# Redesigning a Minibinder Against a DUF600 Family Protein, Swap by Swap

The target is a DUF600 family protein from Bacillales; the sequence shown may be only one of its domains. The binder is a 79-residue minibinder with one helix followed by three strands.

Target sequence: MSFENELNELYKQIAQQVNDLIPIEWSDFYFNGEVKDKEGGVFFFFTPIGSNEPVYSHDIPDIYSIDESVYDEEIHKLFELTVKLQQVFIDNDQEPWFSVTLLLNALGKLNVHFDYSNWHDSEFGPAARIEYFEYKYVSQNKEQLDLDLIERMKKFEEK

Starting binder sequence: MLSEKLADLIAELAEEMEEKRIEGKEVLIETKDEEYYYIYVSLYFSDDGTIYYAVKLYMKDSNGRRLVDYFLVEREPVE

Predicted starting complex, target first:
Amino acid sequence: MSFENELNELYKQIAQQVNDLIPIEWSDFYFNGEVKDKEGGVFFFFTPIGSNEPVYSHDIPDIYSIDESVYDEEIHKLFELTVKLQQVFIDNDQEPWFSVTLLLNALGKLNVHFDYSNWHDSEFGPAARIEYFEYKYVSQNKEQLDLDLIERMKKFEEK
Amino acid sequence: MLSEKLADLIAELAEEMEEKRIEGKEVLIETKDEEYYYIYVSLYFSDDGTIYYAVKLYMKDSNGRRLVDYFLVEREPVE
Repeated sequence: MSFENELNELYKQIAQQVNDLIPIEWSDFYFNGEVKDKEGGVFFFFTPIGSNEPVYSHDIPDIYSIDESVYDEEIHKLFELTVKLQQVFIDNDQEPWFSVTLLLNALGKLNVHFDYSNWHDSEFGPAARIEYFEYKYVSQNKEQLDLDLIERMKKFEEK
Repeated sequence: MLSEKLADLIAELAEEMEEKRIEGKEVLIETKDEEYYYIYVSLYFSDDGTIYYAVKLYMKDSNGRRLVDYFLVEREPVE
């Protein structure tokens, strides 16, 4: 299987796992996975059909009354797929990224982005990186975000 | 990722969990914004045999406790 075919297969598996985690009909999702030395985490946002308000993935158990242990198991599967995706880059002598972003819109168009910035050693922790992700890809109302934090993160990323 | 202080705290909690054979540990920490991180650490055994510490970070807000981050830290293998 070619490098590109391996990547496309894993993109499909990640998208399917995100879909399996969403308990209602949705139009768009915005996935982020971070991996450093097989450690990291995943999260996503999704837009329910008929809504303008994205839902944060880790709010799913509370909003939809999903058993936390069931949710945890499915999140762990999504993380393992993300680790496998990074491993394909490593196995093919490609520079490992810090994070991968998958954006799937209502028309079924998938966009994939990779971030090579050294966020792991930065002053910006997981919560800051989630807010920055939301700023870049998810939020239509940016005035509710911490704009000073975001400006500092933009400057870090531009280096 | 993790700050060095948070990573050290997680390692200490994980050692205590293993020594006492407990499956979860709760720690309340205070953020710079006077919000609280509440940390829950548990064990996750992946299908390939890798053992992770699954870490949940909660913030306390006016409406209760909200899960804001969820990440996995590989447990160092035993010799």

The target site combines three surfaces: a strand edge at E39 to V42, a helix running past E68, D72, H76 and E80, and a second helical region from H120 to E134, with loops between. It mixes exposed carboxylates with greasy patches such as I75, F79 and P126.

In the starting design, the binder's third strand does most of the work. L72 pairs backbone to backbone with target G40 and rests on H76 and F79, while Y70 sits against H58, D72, I75 and H76. Elsewhere, K56 forms a salt bridge with D72, and R66 forms one with D59.

No laboratory test stands behind any of this: the structures are computed, and each effect is judged from how a structure prediction model rates the interface. The incumbent is the best design so far, and each new design is compared with it.

## S46→Q, L67→V, F71→I and L72→V

This design changes one residue on strand 1 and three on strand 3. According to the structural model, the four swaps together decrease binding to the target, so the starting design stays the incumbent. There, L67 lies on H58, L72 covers H76 and F79, and S46 and F71 make only slight contacts. The model gives the new side chains no dependable placement, so the contacts cannot explain the loss. One possible factor is that V is smaller than L and fills less space beside H76 and F79.

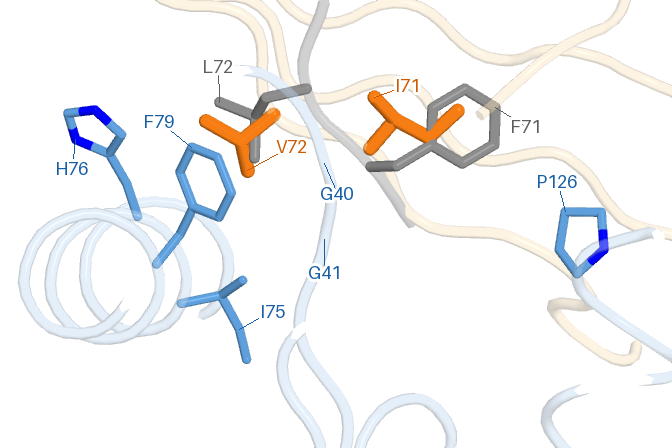
The binder swaps F71→I and L72→V, old side chains gray and new ones orange, near target residues G40, G41, I75, H76, F79 and P126 in blue. Only one of the repeated predictions is pictured each time, with dashes for its possible hydrogen bonds; the discussion ignores those that don't recur across predictions.

## S3→W and E74→Q

One swap is on the helix, the other near the end of strand 3. The S3→W, E74→Q variant is a stronger binder than the incumbent, by prediction, and both swaps carry forward. S3 has no steady partner, whereas W3 lies against target P126. At 74, the backbone hydrogen bond to E39 survives the change, and Q74 also rests on E39. Q removes a negative charge beside that acidic residue, which probably helps, though the two swaps are not separated.

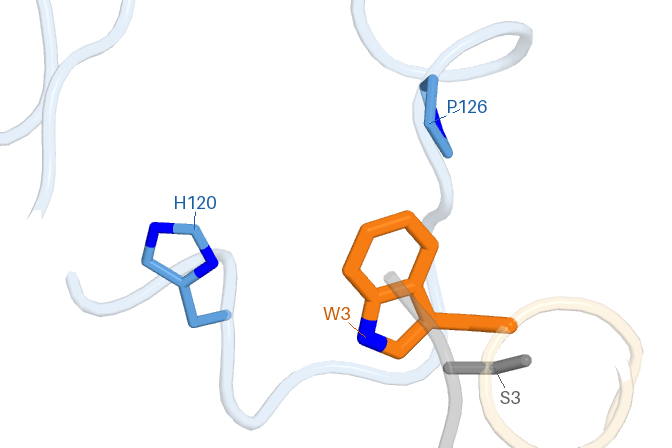
The binder swap S3→W beside target residues H120 and P126.

## L67→F and F71→L

Here a larger side chain goes in at 67 and a smaller one at 71. Together, L67→F and F71→L seem to diminish affinity severely in the model's prediction, and the incumbent stands. Before the change, L67 rests on H58, and F71 lightly meets G40 and G41. Neither new side chain is placed with confidence, so the contacts leave the large drop unexplained, and the blame cannot be divided.

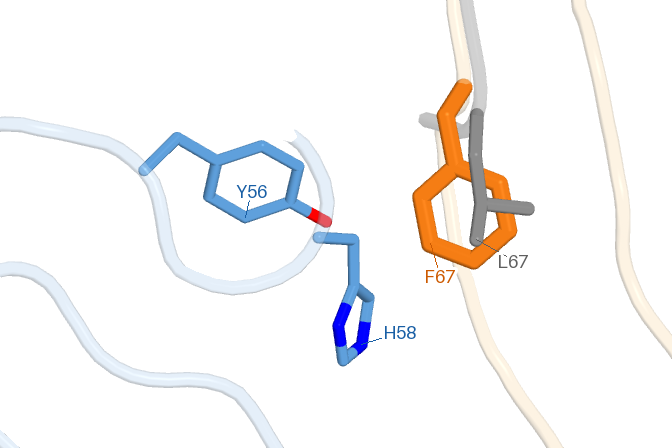
The binder swap L67→F near target residues Y56 and H58.

## L72→F

This is a single swap in the middle of strand 3. According to the structural model, L72→F increases binding to the target, and F72 joins the incumbent. The backbone pairing with G40 is kept. L72 covers H76 and F79; F72 covers both and reaches I75 as well. The larger aromatic ring probably suits this greasy patch better. Nearby, Y44 and S46 now rest on E80, while M1 loses its contact with E123.

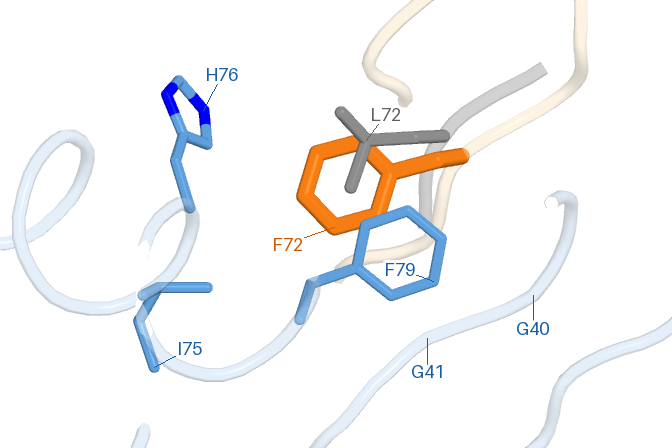
The binder swap L72→F against target residues G40, G41, I75, H76 and F79.

## L67→Q and F72→H

Both swaps replace a greasy side chain with a polar one. The L67→Q, F72→H variant is a far weaker binder than the incumbent, the model predicts, and it is dropped. The incumbent has L67 on H58 and F72 on I75, H76 and F79. Neither replacement has a trustworthy position. A likely reason is that polar groups are a poor match for the greasy surface under 72, but the pair was tried only together.

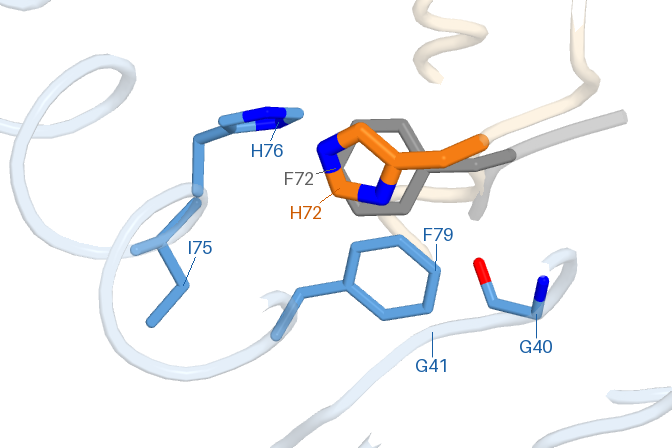
The binder swap F72→H near target residues G40, G41, I75, H76 and F79.

## Y70→H and F72→I

These two neighbors on strand 3 both lose a large aromatic ring. Y70→H with F72→I seems to diminish affinity greatly, again as a prediction, and the incumbent is kept. Y70 touches H58, D72 and I75 and hydrogen-bonds to D72 and H76, while F72 covers I75, H76 and F79. The new side chains are not placed reliably. Losing aromatic bulk at both sites may be the cause, though the design cannot say which loss matters more.

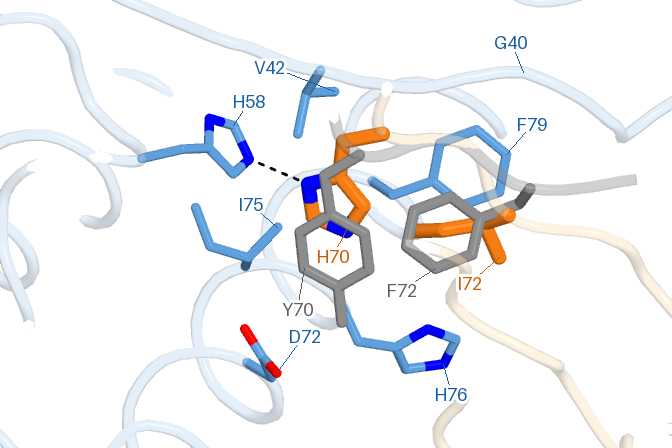
The binder swaps Y70→H and F72→I near target residues G40, V42, H58, D72, I75, H76 and F79.

## V68→K, D69→V and Q74→P

Three more strand 3 positions change at once. According to the structural model, this set increases binding to the target, and all three swaps carry forward. The backbone of residue 68 keeps its hydrogen bond to Y56, while the K68 side chain adds contact with H58 and a salt bridge with target E68. D69 makes only light contacts; V69 settles on P126. P74 gives up the backbone hydrogen bond to E39 but rests on K38 and E39. Opposite charge at 68 and a greasy side chain at 69 plausibly help, but the whole pose shifts, so credit stays shared.

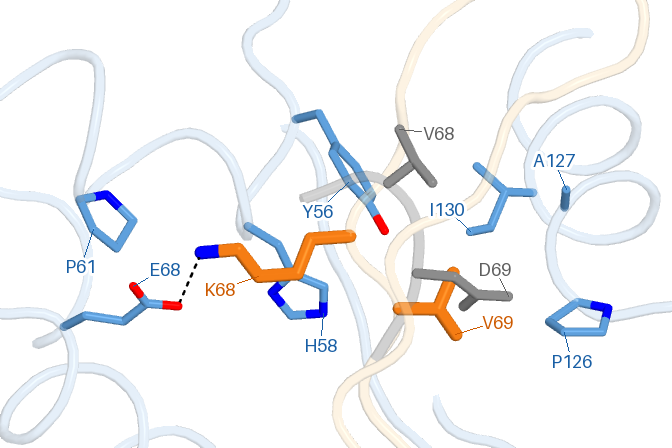
The binder swaps V68→K and D69→V near target residues Y56, H58, P61, E68, P126, A127 and I130.

## A7→K, D61→N, V73→I and P77→N

These swaps are spread over the helix, strands 2 and 3, and the final loop. The four-swap variant is a stronger binder than the incumbent, according to the prediction, and all four carry forward. K7 gains a salt bridge with E39. N61 removes a negative charge that sat close to E131. I73 still rests on E39, and the N77 side chain hydrogen-bonds to E39 and to the backbone of D37. Better charge matching with an acidic target is a reasonable explanation, though no single swap is isolated.

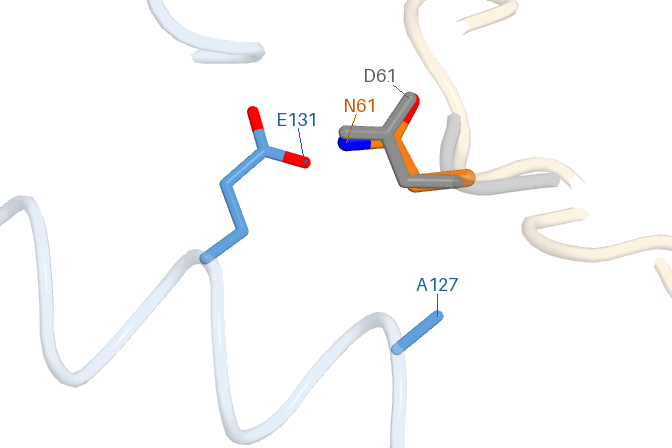
The binder swap D61→N beside target residues A127 and E131.

## A54→L

A single small residue on strand 2 becomes a larger greasy one. A54→L seems to diminish affinity in the model's prediction, so A54 stays. A54 has no steady partner; L54 gains contact with D72. That partner is charged, which may make it a poor match for a greasy side chain. Elsewhere, S46 gains a hydrogen bond to E80, and N63 loses its hydrogen bond to E131. An added contact is not always a predicted gain.

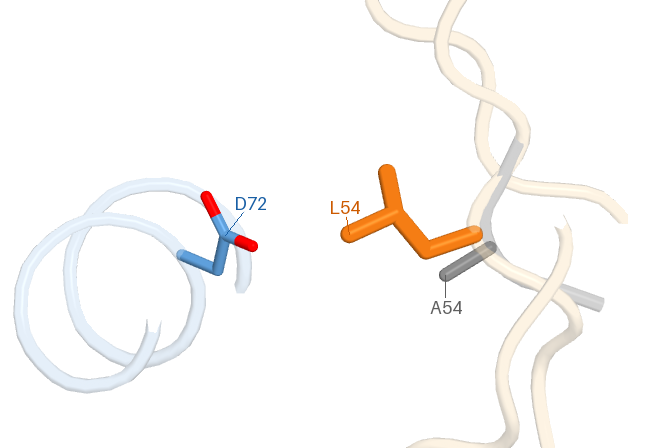
The binder swap A54→L beside target residue D72.

## W3→M, E34→Y and L67→E

This design changes the helix, a loop and strand 3. According to the structural model, the combination decreases binding to the target, and the incumbent remains. W3 rests on H120, while M3 meets it only lightly. The E34 side chain hydrogen-bonds to the backbone of A127 and A128; Y34 keeps only the A127 bond, but adds contact with L149 and a hydrogen bond to E131. L67 sits on Y56 and A127, and E67 holds nothing steadily. Trading a greasy side chain for a charged one at 67 may contribute.

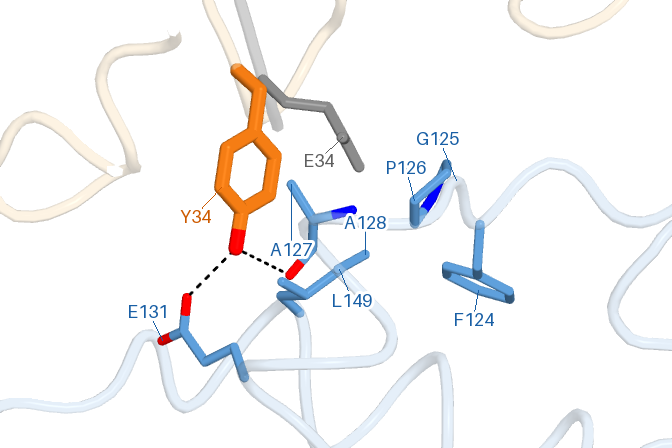
The binder swap E34→Y near target residues F124, G125, P126, A127, A128, E131 and L149.

## E34→D and F71→N

One swap shortens an acidic side chain, and the other replaces an aromatic one. The E34→D, F71→N variant is a predicted weaker binder than the incumbent, and neither swap is kept. E34 holds the backbone of A127 and A128 and touches G125; D34 has no steady contact. F71 lies on E39 and G40, while N71 only grazes G40 and P126. D has the same charge as E but is shorter, so reach may matter at 34.

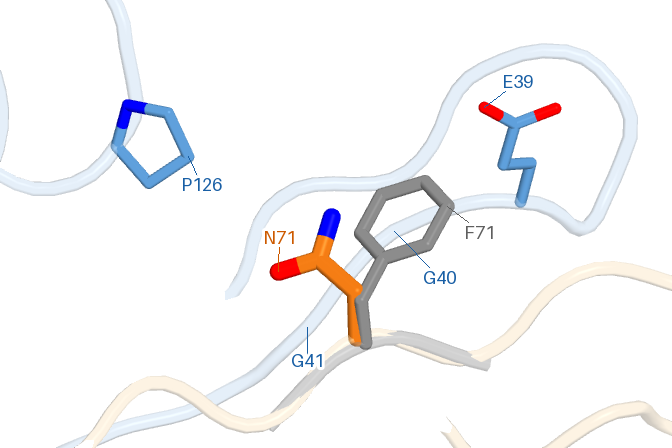
The binder swap F71→N near target residues E39, G40, G41 and P126.

## D33→P, Y52→K and L67→I

These three swaps fall in a loop and on strands 2 and 3. Together they seem to diminish affinity sharply, by the model's prediction, and the incumbent holds. D33 forms a salt bridge with R152 and touches L149; P33 does neither. K52 exchanges Y52's contact with F79 for contact with H76 and a salt bridge with E80. I67 keeps Y56 but trades A127 for I130. The lost charge pairing at 33 may weigh most, but this design cannot prove it.

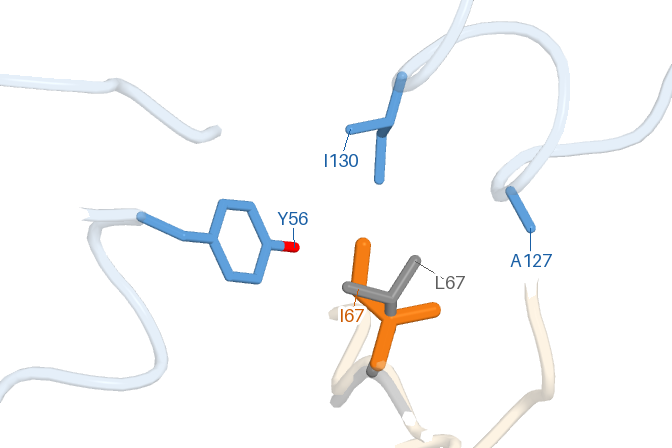
The binder swap L67→I near target residues Y56, A127 and I130.

## V69→M and P74→E

Both swaps revisit strand 3 positions that changed earlier. According to the structural model, V69→M with P74→E decreases binding to the target, and V69 and P74 stay. M69 keeps P126 and adds A127. E74 gains backbone pairing with K38 but loses contact with E39. The pose shifts, and K7 loses its salt bridge with E39. Returning a negative charge near E39 may be unfavorable, although M69's share is unknown.

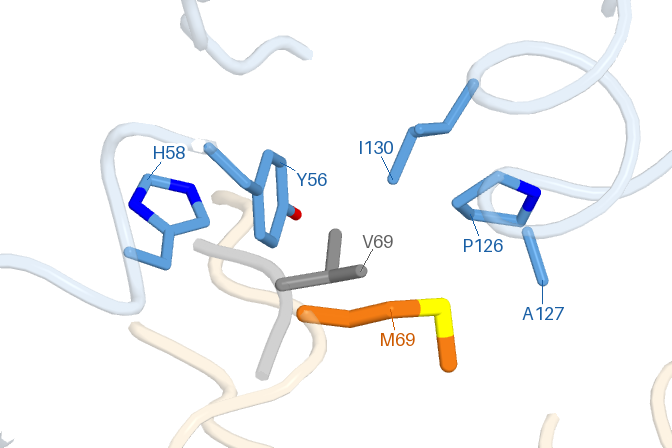
The binder swap V69→M near target residues Y56, H58, P126, A127 and I130.

## Y44→F and N63→R

One swap removes a hydroxyl on strand 1, and the other adds a positive charge in a loop. The Y44→F, N63→R variant is a stronger binder than the incumbent, the model predicts, and both swaps carry forward. F44 keeps the contact with H76 and also touches E80. N63 has one hydrogen bond to E131; R63 forms salt bridges with E131 and E134 and rests on L145. R65 loses its own salt bridge with E134. Positive charge facing two acidic residues is a plausible source of the gain, but Y44→F may share in it.

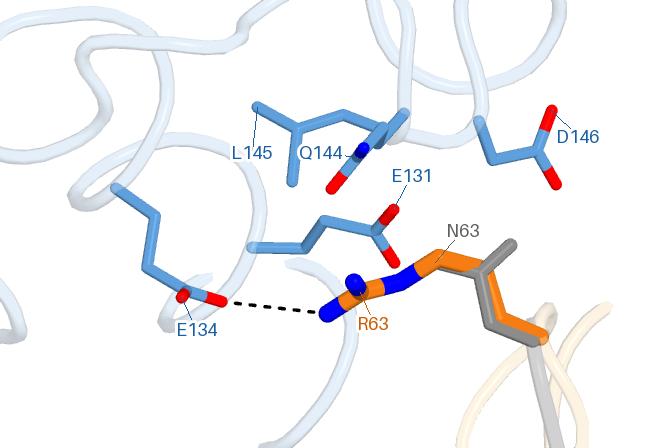
The binder swap N63→R near target residues E131, E134, Q144, L145 and D146.

## M1→K, D33→Q, F44→H and K56→Y

Four separated positions change here. In the model's prediction, the set seems to diminish affinity, and none of it is kept. M1 loses its contact with D121 on becoming K1. Q33 lacks D33's salt bridge with R152 and its contact with L149. H44 stays on H76 and hydrogen-bonds to H76 and E73. Y56 still touches D72, but K56's salt bridges with E68 and D72 are gone. The lost charge pairs at 33 and 56 are likely contributors.

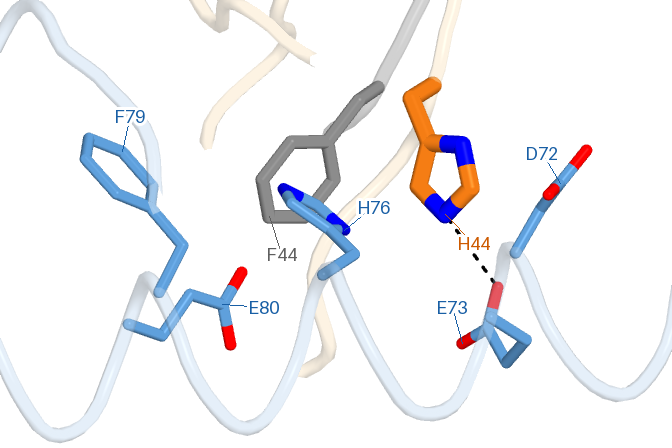
The binder swap F44→H near target residues D72, E73, H76, F79 and E80.

## M59→E and Y70→R

Two side chains on neighboring strands become charged. According to the structural model, this pair strongly decreases binding to the target, and the incumbent stays. M59 rests on A127, while E59 has no steady partner. R70 forms a salt bridge with D72 and keeps H58, but loses Y71 and I75. The pose also shifts, moving W3 off H120 and onto F124 and G125. Loss of greasy contact may matter here, but the pair does not show which swap costs more.

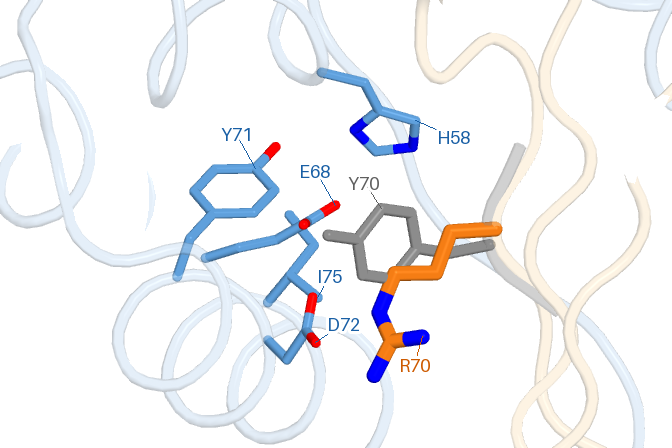
The binder swap Y70→R, tried with M59→E, near target residues H58, E68, Y71, D72 and I75.

## E34→G, N61→D and F72→W

This design removes a side chain, restores a charge and enlarges an aromatic ring system. The three-swap variant is a weaker binder than the incumbent, by prediction, and is set aside. G34 loses E34's hold on the backbone of A127 and A128. D61 again puts like charge near E131. W72 keeps the G40 pairing and every contact of F72, adding V42 and a hydrogen bond to H76. Since contacts at 72 grow, the losses at 34 and 61 may outweigh them, but that remains an inference.

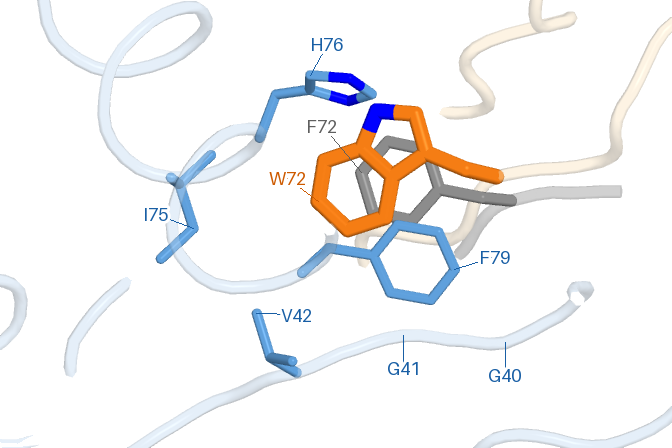
The binder swap F72→W near target residues G40, G41, V42, I75, H76 and F79.

## Y70→R

This time the strand 3 swap is made alone. Y70→R seems to diminish affinity, the model predicts, so Y70 stays. R70 forms salt bridges with target E68 and D72 and keeps H58 and Y71, but it loses I75. M1 also drops D121, and K7 no longer rests on E39. Losing the aromatic ring probably costs more than the new charge pairs return.

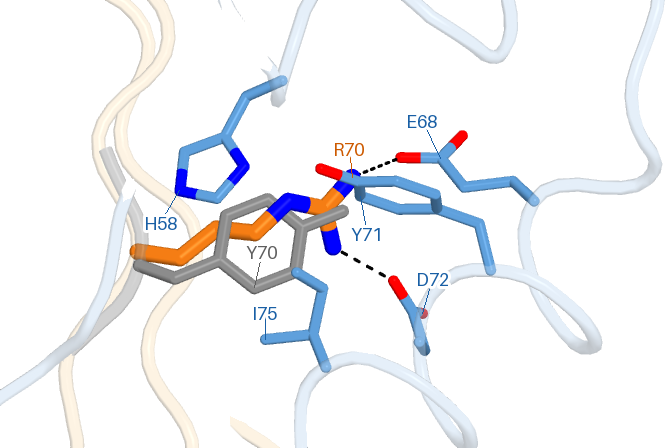
The binder swap Y70→R, made alone, near target residues H58, E68, Y71, D72 and I75.

## The Best Design

The overall best is the design that took up Y44→F and N63→R on top of the earlier gains. Relative to the start, it carries S3→W, A7→K, Y44→F, D61→N, N63→R, V68→K, D69→V, L72→F, V73→I, E74→P and P77→N. It is predicted to bind far more strongly than the starting design, with a confidently modelled interface.

Final binder sequence: MLWEKLKDLIAELAEEMEEKRIEGKEVLIETKDEEYYYIYVSLFFSDDGTIYYAVKLYMKNSRGRRLKVYFFIPRENVE

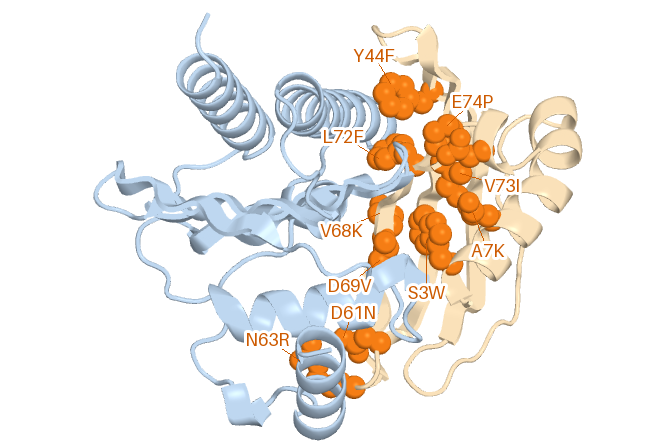
The whole final complex, with the target in pale blue, the binder in pale orange, and side chains that differ from the start as orange spheres.

## What This Target Wants From a Binder

The predictions favor a binder whose third strand pairs with G40 and sets large aromatic side chains on the target helix. Position 72 has the clearest case: F beats L when tested alone, while designs with V, H, I or W there all fall short, each alongside other swaps. Position 70 favors Y; R loses even by itself, despite its salt bridges.

Around that core, the predictions favor positive charge facing the target's acids: K7 toward E39, K56 and K68 toward E68 and D72, and R63 toward E131 and E134. D33 is the useful exception, because it faces R152. Most of this evidence comes from combined swaps, so it is suggestive rather than settled.

Greasy side chains suit the surface near P126 and A127, with V at 69, M at 59 and L at 67. All five replacements tried at 67 sit in losing designs, though never alone. E34 also appears worth keeping for its hold on the backbone of A127 and A128, since Y, D and G all appear in losing sets.

What to avoid, on these predictions, is negative charge near E39 or E131, polar or smaller side chains at 72, and extra bulk at 54. A new contact or salt bridge is not enough by itself: it has to be worth more than what it replaces.